# Designing a minibinder for a Halomarina NAD(P)H-binding protein

A glutamine stood out at this site on the target, an NAD(P)H-binding protein from Halomarina: its polar side chain sat on a helix among leucines. The starting binder was a helical miniprotein of 71 residues. Nothing here was measured; every structure and outcome is a prediction.

Target sequence: MTTSTPPPTSRRASVPAGRPENARTIHVVGGGRVGRALVDRLRTDGAHACLVDDTPDVVTEAMAAGVPVVEGDPTDSVVLERAGLSEADAVVAATTSDGSNLLVAQLARTCFDVETVLVRVNDPDHVETFRPLDYETVCVTSNVEDALAGRLR

Starting binder: SLLRELLKAFQKQRKKNPEPEQMRANRNFMKKVLRAQKREEYGEIIAILDDEDVTEDEAFELADELYEALQ

This is the structural model for those sequences.
Amino acid sequence: MTTSTPPPTSRRASVPAGRPENARTIHVVGGGRVGRALVDRLRTDGAHACLVDDTPDVVTEAMAAGVPVVEGDPTDSVVLERAGLSEADAVVAATTSDGSNLLVAQLARTCFDVETVLVRVNDPDHVETFRPLDYETVCVTSNVEDALAGRLR
Amino acid sequence: SLLRELLKAFQKQRKKNPEPEQMRANRNFMKKVLRAQKREEYGEIIAILDDEDVTEDEAFELADELYEALQ
């Protein structure tokens, strides 16, 4: 009678949902319509998403909805440190100000060494300025154009 | 305009939390942004930002003044 070593019987107890590699920490800067919707979606997808905004009404509404939020000027590195950017896997600069988004991206990269930095571009005329700076950008206008054109095919 | 927005953000950061290493990184970053514009009229601003004898406070204050003069 030959017996083989059975495979590990604890296979059912292997990697559970919510492992550190599955739970990204993402900071979204700017709690306007886009940024708040993004945080809500990311949290639904299982990420640890946090909002950063300096508008008291935005902060109050996020808190009332149970959304993690840090109140402060996101171009202030002290605010970003308090928000925990040094532990972030990604930062999304999603305000309606292209200059603020650019500074937030610079701070995230140089001050906090964030690996993934995504930058919202509001004015399509700024795209050529952003291109040589090597940030991953999402231009609002061109993405809406692409989506609308795609629906007309 | 993008440059006005960025200059305002840098000035605001400098006044609230003037970290020397970050101010130098911001200065170098502003030069990259200005060079990307490929506008000859920005050459004087770039030269000031390149001048190591100009402090971070002086460089950003003068850059803001020169930018406003171009408007």
């Amino acid at each position: 009678m030959t017996t083989s070593t059975p495979p590990p019987t604890s296979r059912r107890a292997s990697v559970p949902a919510g492992r550190p590699e599955n739970a990204r920490t993402i900071h979204v800067v700017g709690g306007g319509r886009v940024g708040r919707a993004l945080v809500d979606r990311l949290r639904t997808d299982g990420a640890h998403a946090c909002l950063v905004d300096d508008t008291p009404d935005v902060v109050t509404e996020a808190m009332a909805a149970g959304v993690p939020v840090v109140e402060g000027d996101p171009t202030d590195s002290v605010v970003l440190e308090r928000a925990g950017l040094s532990e972030a896997d990604a930062v999304v600069a999603a305000t309606t100000s292209d200059g603020s988004n650019l500074l937030v991206a610079q701070l995230a990269r140089t001050c906090f060494d964030v690996e993934t930095v995504l930058v919202r571009v509001n004015d399509p005329d700024h795209v050529e300025t952003f291109r040589p700076l090597d940030y991953e950008t999402v231009c609002v206008t061109s993405n809406v154009e692409d989506a609308l054109a795609g629906r007309l095919r | 305009s993008l440059l006005r927005e960025l200059l305002k953000a840098f000035q605001k950061q400098r006044k609230k939390n003037p970290e020397p290493e970050q101010m130098r990184a911001n200065r170098n970053f502003m030069k990259k942004v200005l060079r990307a514009q490929k506008r000859e009229e920005y050459g004087e601003i770039i030269a000031i930002l390149d001048d190591e004898d100009v402090t971070e406070d002086e460089a950003f204050e003068l850059a803001d003044e020169l930018y406003e003069a171009l408007q």

The binder's first helix ran past the target's Asp98, Leu103 and Asp73, while its second lay against the target's Gln106, Thr129 and Leu133. Each round made swaps in the running best binder.

Round 1. Swapping leucine 7 to methionine, glutamine 22 to isoleucine and lysine 32 to arginine increased predicted affinity, and all three were kept. Gln22 had touched the target's Leu107 and hydrogen-bonded to Thr110; Ile22 instead rested on the target's Cys111, a plausible partner for a nonpolar side chain. Arg32 still met the target's Leu133, and position 7 made no lasting contact either way. No single swap could be credited.

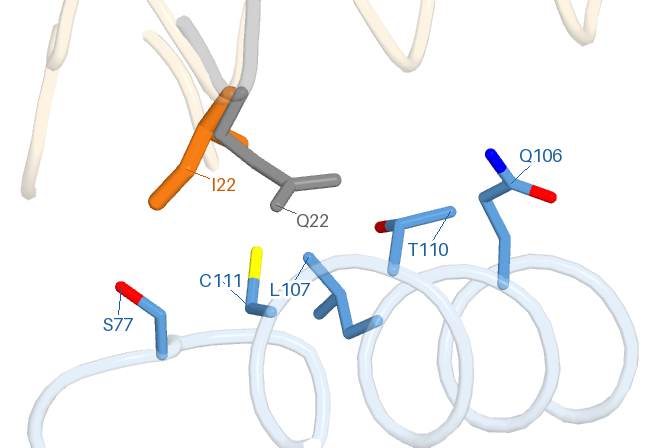
Glutamine 22 to isoleucine, with the old side chain gray, the new one orange, and target residues including Leu107, Thr110 and Cys111 blue. In every panel, a dashed line is a polar contact in that particular model; a bond that most other predictions lack is treated as absent in the text.

Round 2. With leucine 6 to arginine and asparagine 17 to lysine, predicted affinity decreased sharply. The variant could not be placed reliably and was dropped. Leu6 had lain against the target's Gly99 and Leu103, where a charge may be hard to bury, and Asn17 had hydrogen-bonded to the target's Ser77.

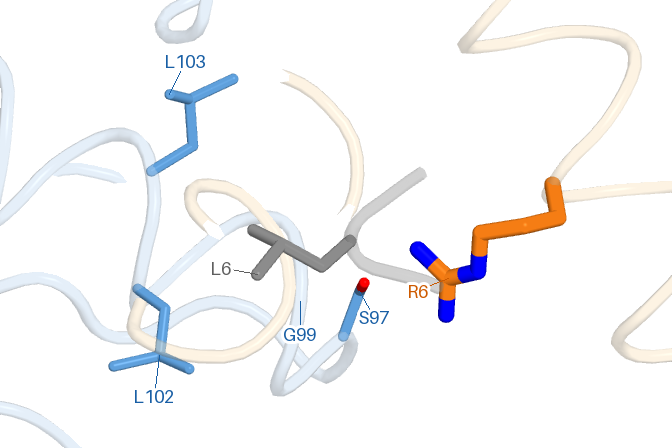
Leucine 6 to arginine, overlaid on the earlier pose near target Gly99, Leu102 and Leu103.

Round 3. Lysine 16 to arginine and phenylalanine 29 to leucine increased predicted affinity, giving a new running best. Lys16 had only touched the target's Asp76, whereas arginine's broad, positively charged tip formed salt bridges with both Asp73 and Asp76. The smaller Leu29 stayed on the target's Leu102 and Gln106 but gave up Leu133 and Tyr135.

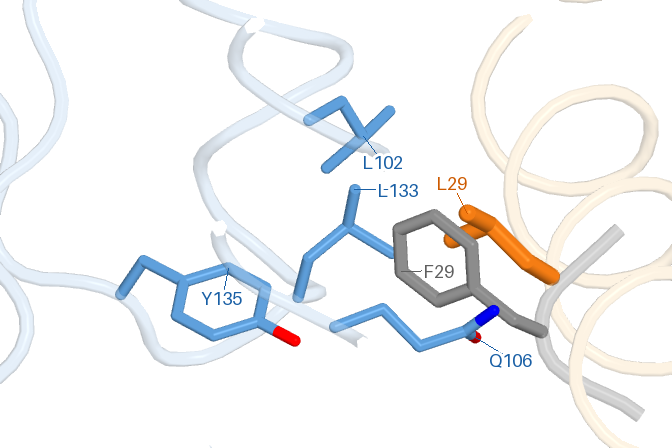
Phenylalanine 29 to leucine, beside target Leu102, Gln106, Leu133 and Tyr135.

Round 4. Changing only leucine 29 to phenylalanine brought a large decrease in predicted affinity, so leucine stayed. The ring regained the target's Leu133 and Tyr135, but hydrogen bonds from the binder's Leu2 and Gln13 to the target's His126 and Thr75 disappeared. Its bulk probably altered how the first helix sat, and the result suggested that leucine had mattered in round 3.

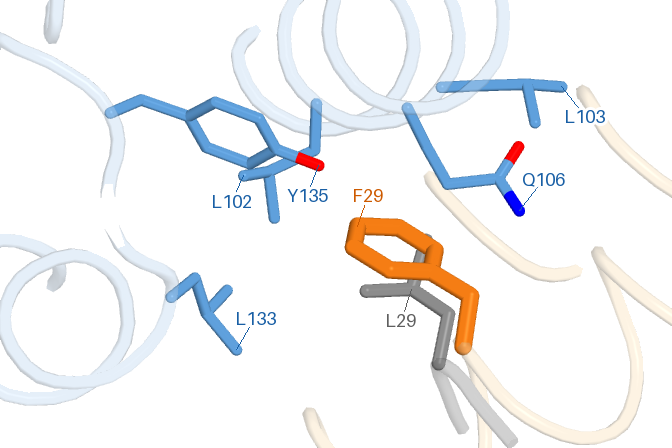
Leucine 29 to phenylalanine, among target Leu102, Gln106, Leu133 and Tyr135.

Round 5. Alanine 25 to methionine, leucine 29 to phenylalanine and glutamine 37 to leucine together decreased predicted affinity steeply and were discarded. Ala25 and Leu29 had both met the target's Gln106, while Gln37 grazed its Thr129. No dependable binding arrangement emerged, though Phe29 was a likely contributor given round 4.

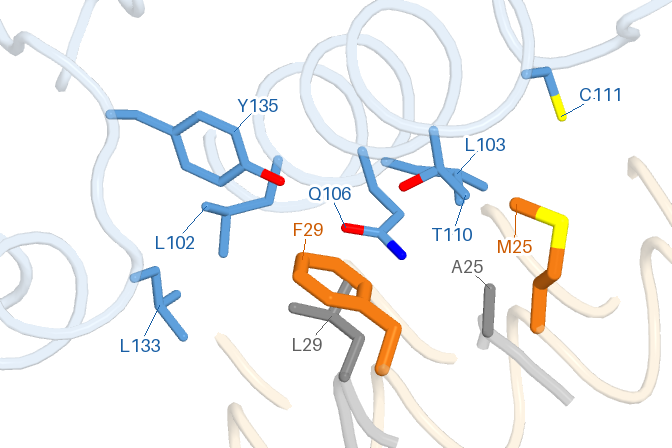
Leucine 29 to phenylalanine and alanine 25 to methionine, near target Leu102, Gln106 and Thr110.

Round 6. After asparagine 17 to histidine and alanine 36 to isoleucine, predicted affinity increased, and both were carried forward. Ile36 kept alanine's contacts with the target's Thr129 and Pro132 and added Leu133, which the binder's Leu29 now also reached. Fuller cover of this nonpolar patch may explain the gain, although His17, in a loop with no consistent target contact, was not tested separately.

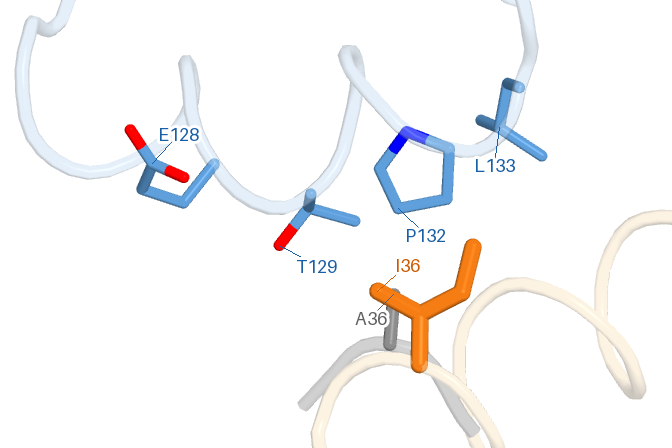
Alanine 36 to isoleucine, beside target Thr129, Pro132 and Leu133.

Round 7. Leucine 3 to isoleucine and glutamine 37 to methionine left predicted affinity about level, and neither was kept. Position 3 engaged the target in neither form. Met37 only brushed the target's Thr129, to which glutamine had hydrogen-bonded, so that bond was probably worth little.

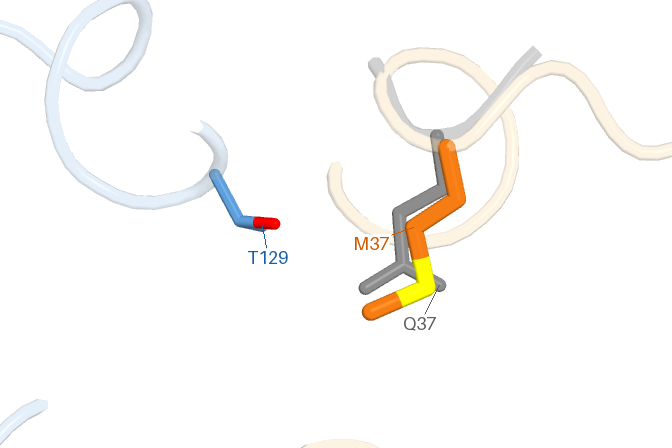
Glutamine 37 to methionine, next to target Thr129.

Round 8. Swapping glutamate 5 to leucine, glutamine 13 to aspartate and isoleucine 22 to methionine greatly decreased predicted affinity, and the running best stood. With no trustworthy model of the complex, only the old contacts offered clues. Glu5 had hydrogen-bonded to the target's backbone at Asp98 and Gly99, which a leucine side chain cannot do. Gln13 had bonded to the target's Thr75 backbone; aspartate is shorter and might be repelled by the acidic residues nearby.

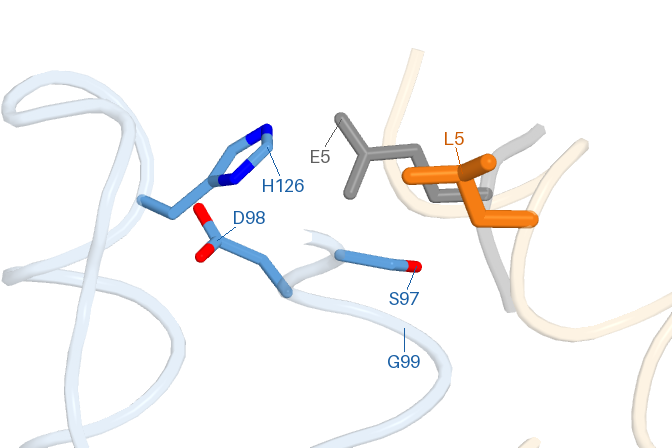
Glutamate 5 to leucine, near target Ser97, Asp98, Gly99 and His126.

Round 9. Asparagine 26 to leucine made little difference to predicted affinity and was not adopted. A hydrogen bond to the target's Gln106 gave way to nonpolar contact with its Leu103 and Leu107, apparently an even trade on this mixed surface.

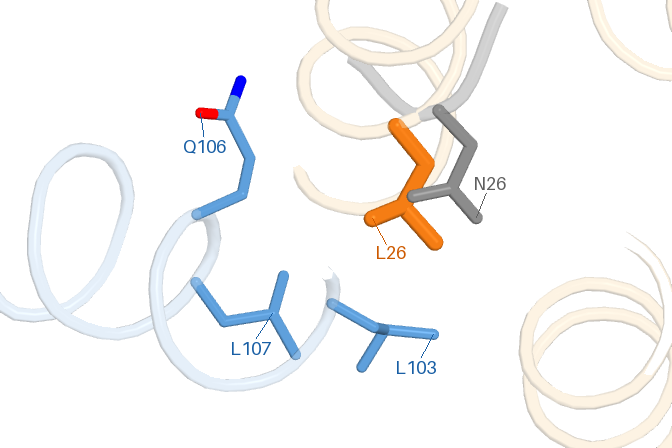
Asparagine 26 to leucine, beside target Leu103, Gln106 and Leu107.

Round 10. A lone swap, phenylalanine 10 to methionine, increased predicted affinity and joined the running best. Both side chains lay on the target's Leu103, but flexible methionine may have fitted more comfortably than a rigid ring. Elsewhere, the binder's Arg32 gained a hydrogen bond to the target's Pro132 backbone.

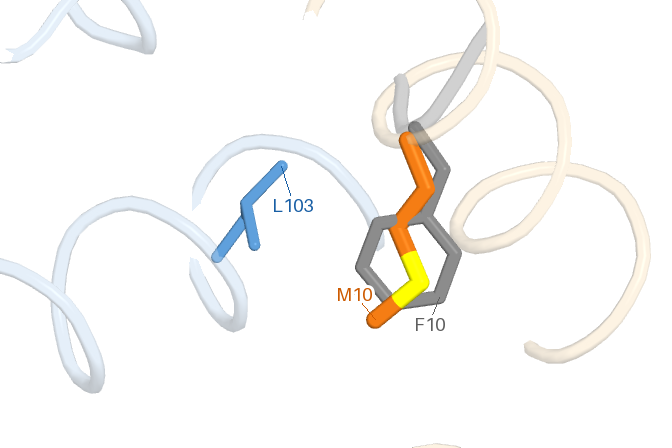
Phenylalanine 10 to methionine, next to target Leu103.

Round 11. Pairing leucine 29 to phenylalanine with glutamine 37 to leucine decreased predicted affinity, so both were set aside. Leu37 settled against the target's Thr129, and Phe29 touched the same residues as leucine had. However, the binder's Ile22 left the target's Leu107, and its Asn26 lost the bond to the target's Gln106, again suggesting that the ring shifted the fit.

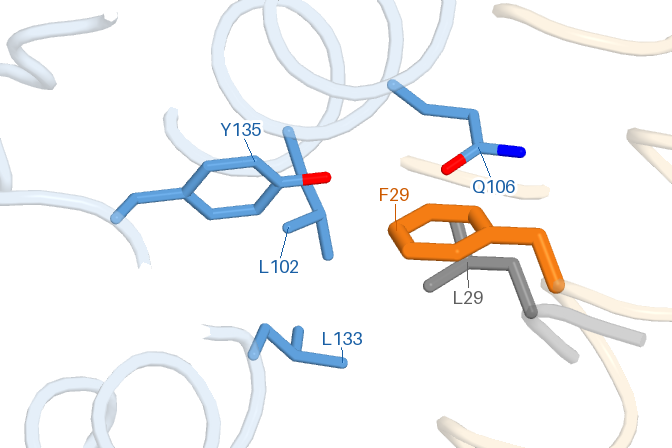
Leucine 29 to phenylalanine, with target Leu102, Gln106, Leu133 and Tyr135.

Round 12. When leucine 29 to phenylalanine came with leucine 34 to alanine, predicted affinity decreased, leaving the running best unchanged. Position 34 had no stable target contact before or after. The contacts lost in round 11 were lost again, pointing to the shared phenylalanine.

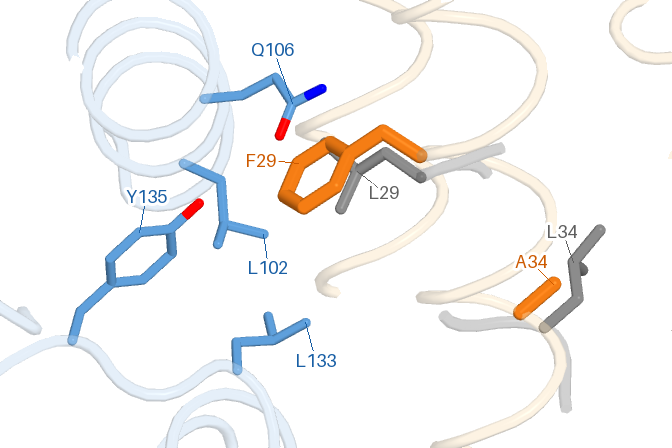
Leucine 29 to phenylalanine and leucine 34 to alanine, with target Leu102, Gln106 and Leu133.

Round 13. Leucine 6 to serine, glutamine 13 to tyrosine and alanine 25 to leucine produced a large decrease in predicted affinity and were dropped. The variant's placement was uncertain. Small, polar serine may have covered the target's Gly99 and Leu102 poorly, while tyrosine may have cost the bond to its Thr75 backbone.

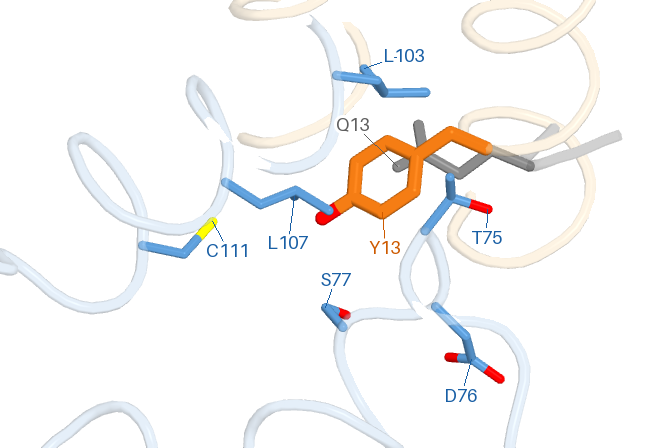
Glutamine 13 to tyrosine, overlaid on the earlier pose near target Thr75, Leu103 and Leu107.

Round 14. With leucine 6 to isoleucine, predicted affinity held roughly steady, and leucine was retained. Ile6 lost the target's Gly99 but stayed on Leu102, suggesting that a similarly sized nonpolar side chain was enough.

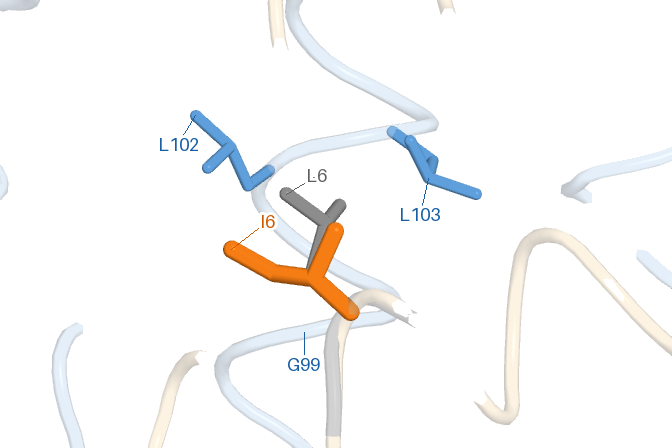
Leucine 6 to isoleucine, beside target Gly99, Leu102 and Leu103.

Round 15. Glutamine 13 to tryptophan and valine 33 to leucine decreased predicted affinity sharply, and neither was kept. Trp13 still touched the target's Leu103 but made no bond to Thr75. Leu33 pressed on the target's Leu133, which valine had only skimmed, while the binder's Ile22, Leu29 and Ile36 all lost some contact. Either larger side chain could have crowded the interface.

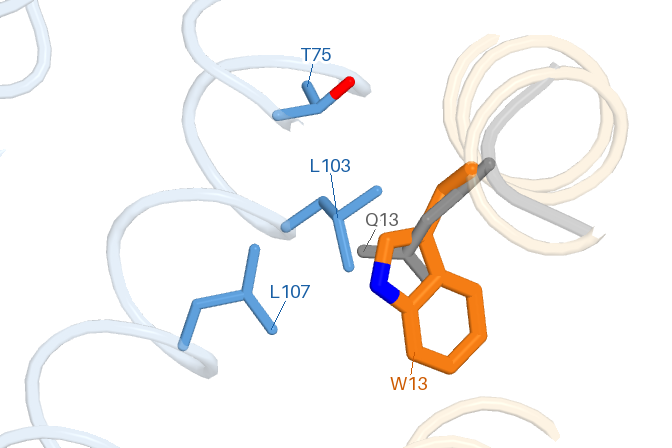
Glutamine 13 to tryptophan, near target Thr75, Leu103 and Leu107.

Round 16. Alanine 25 to methionine and phenylalanine 60 to methionine left predicted affinity essentially unchanged and were not adopted. Met25 exchanged a backbone hydrogen bond to the target's Gln106 for packing against Gln106, Thr110 and Cys111, while position 60 stayed off the interface. Met25 thus seemed an unlikely sole cause of round 5's decrease.

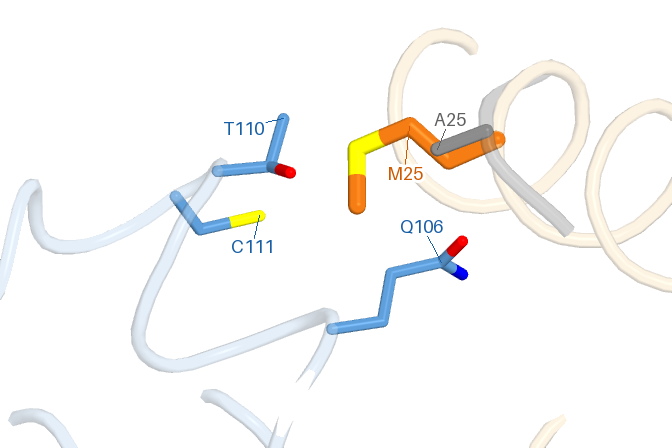
Alanine 25 to methionine, beside target Gln106, Thr110 and Cys111.

The best design overall came from round 10, with a large increase in predicted affinity over the start and a confidently modelled interface. It carried Met7, Met10, Arg16, His17, Ile22, Leu29, Arg32 and Ile36.

Final binder: SLLRELMKAMQKQRKRHPEPEIMRANRNLMKRVLRIQKREEYGEIIAILDDEDVTEDEAFELADELYEALQ

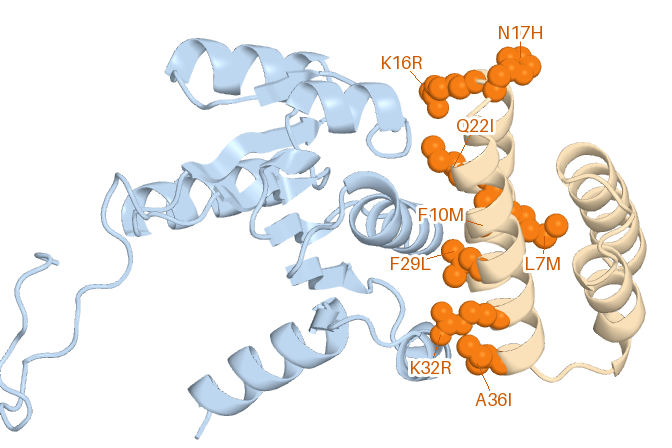
The final complex, with the target pale blue, the binder pale orange and side chains that differ from the start as orange spheres.

Against this target, the predictions favor medium-sized nonpolar side chains along the binder's first two helices: Leu2 against the target's His126 and Phe130, leucine or isoleucine at position 6 against its Leu102, Met10 on its Leu103, Ile22 on its Leu107 and Cys111, and Leu29 and Ile36 around its Leu133.

They also favor polar partners around that core: Arg16 for the target's Asp73 and Asp76, and Glu5, Gln13 and Arg32 for its backbone, though none of these was tested alone. Binder positions 25, 26 and 37 appear more tolerant. Above all, the predictions argue against phenylalanine at position 29, and they prefer methionine to it at 10. Less certainly, since those swaps came in groups, they disfavor polar or charged residues at 6 and aspartate or large rings at 13.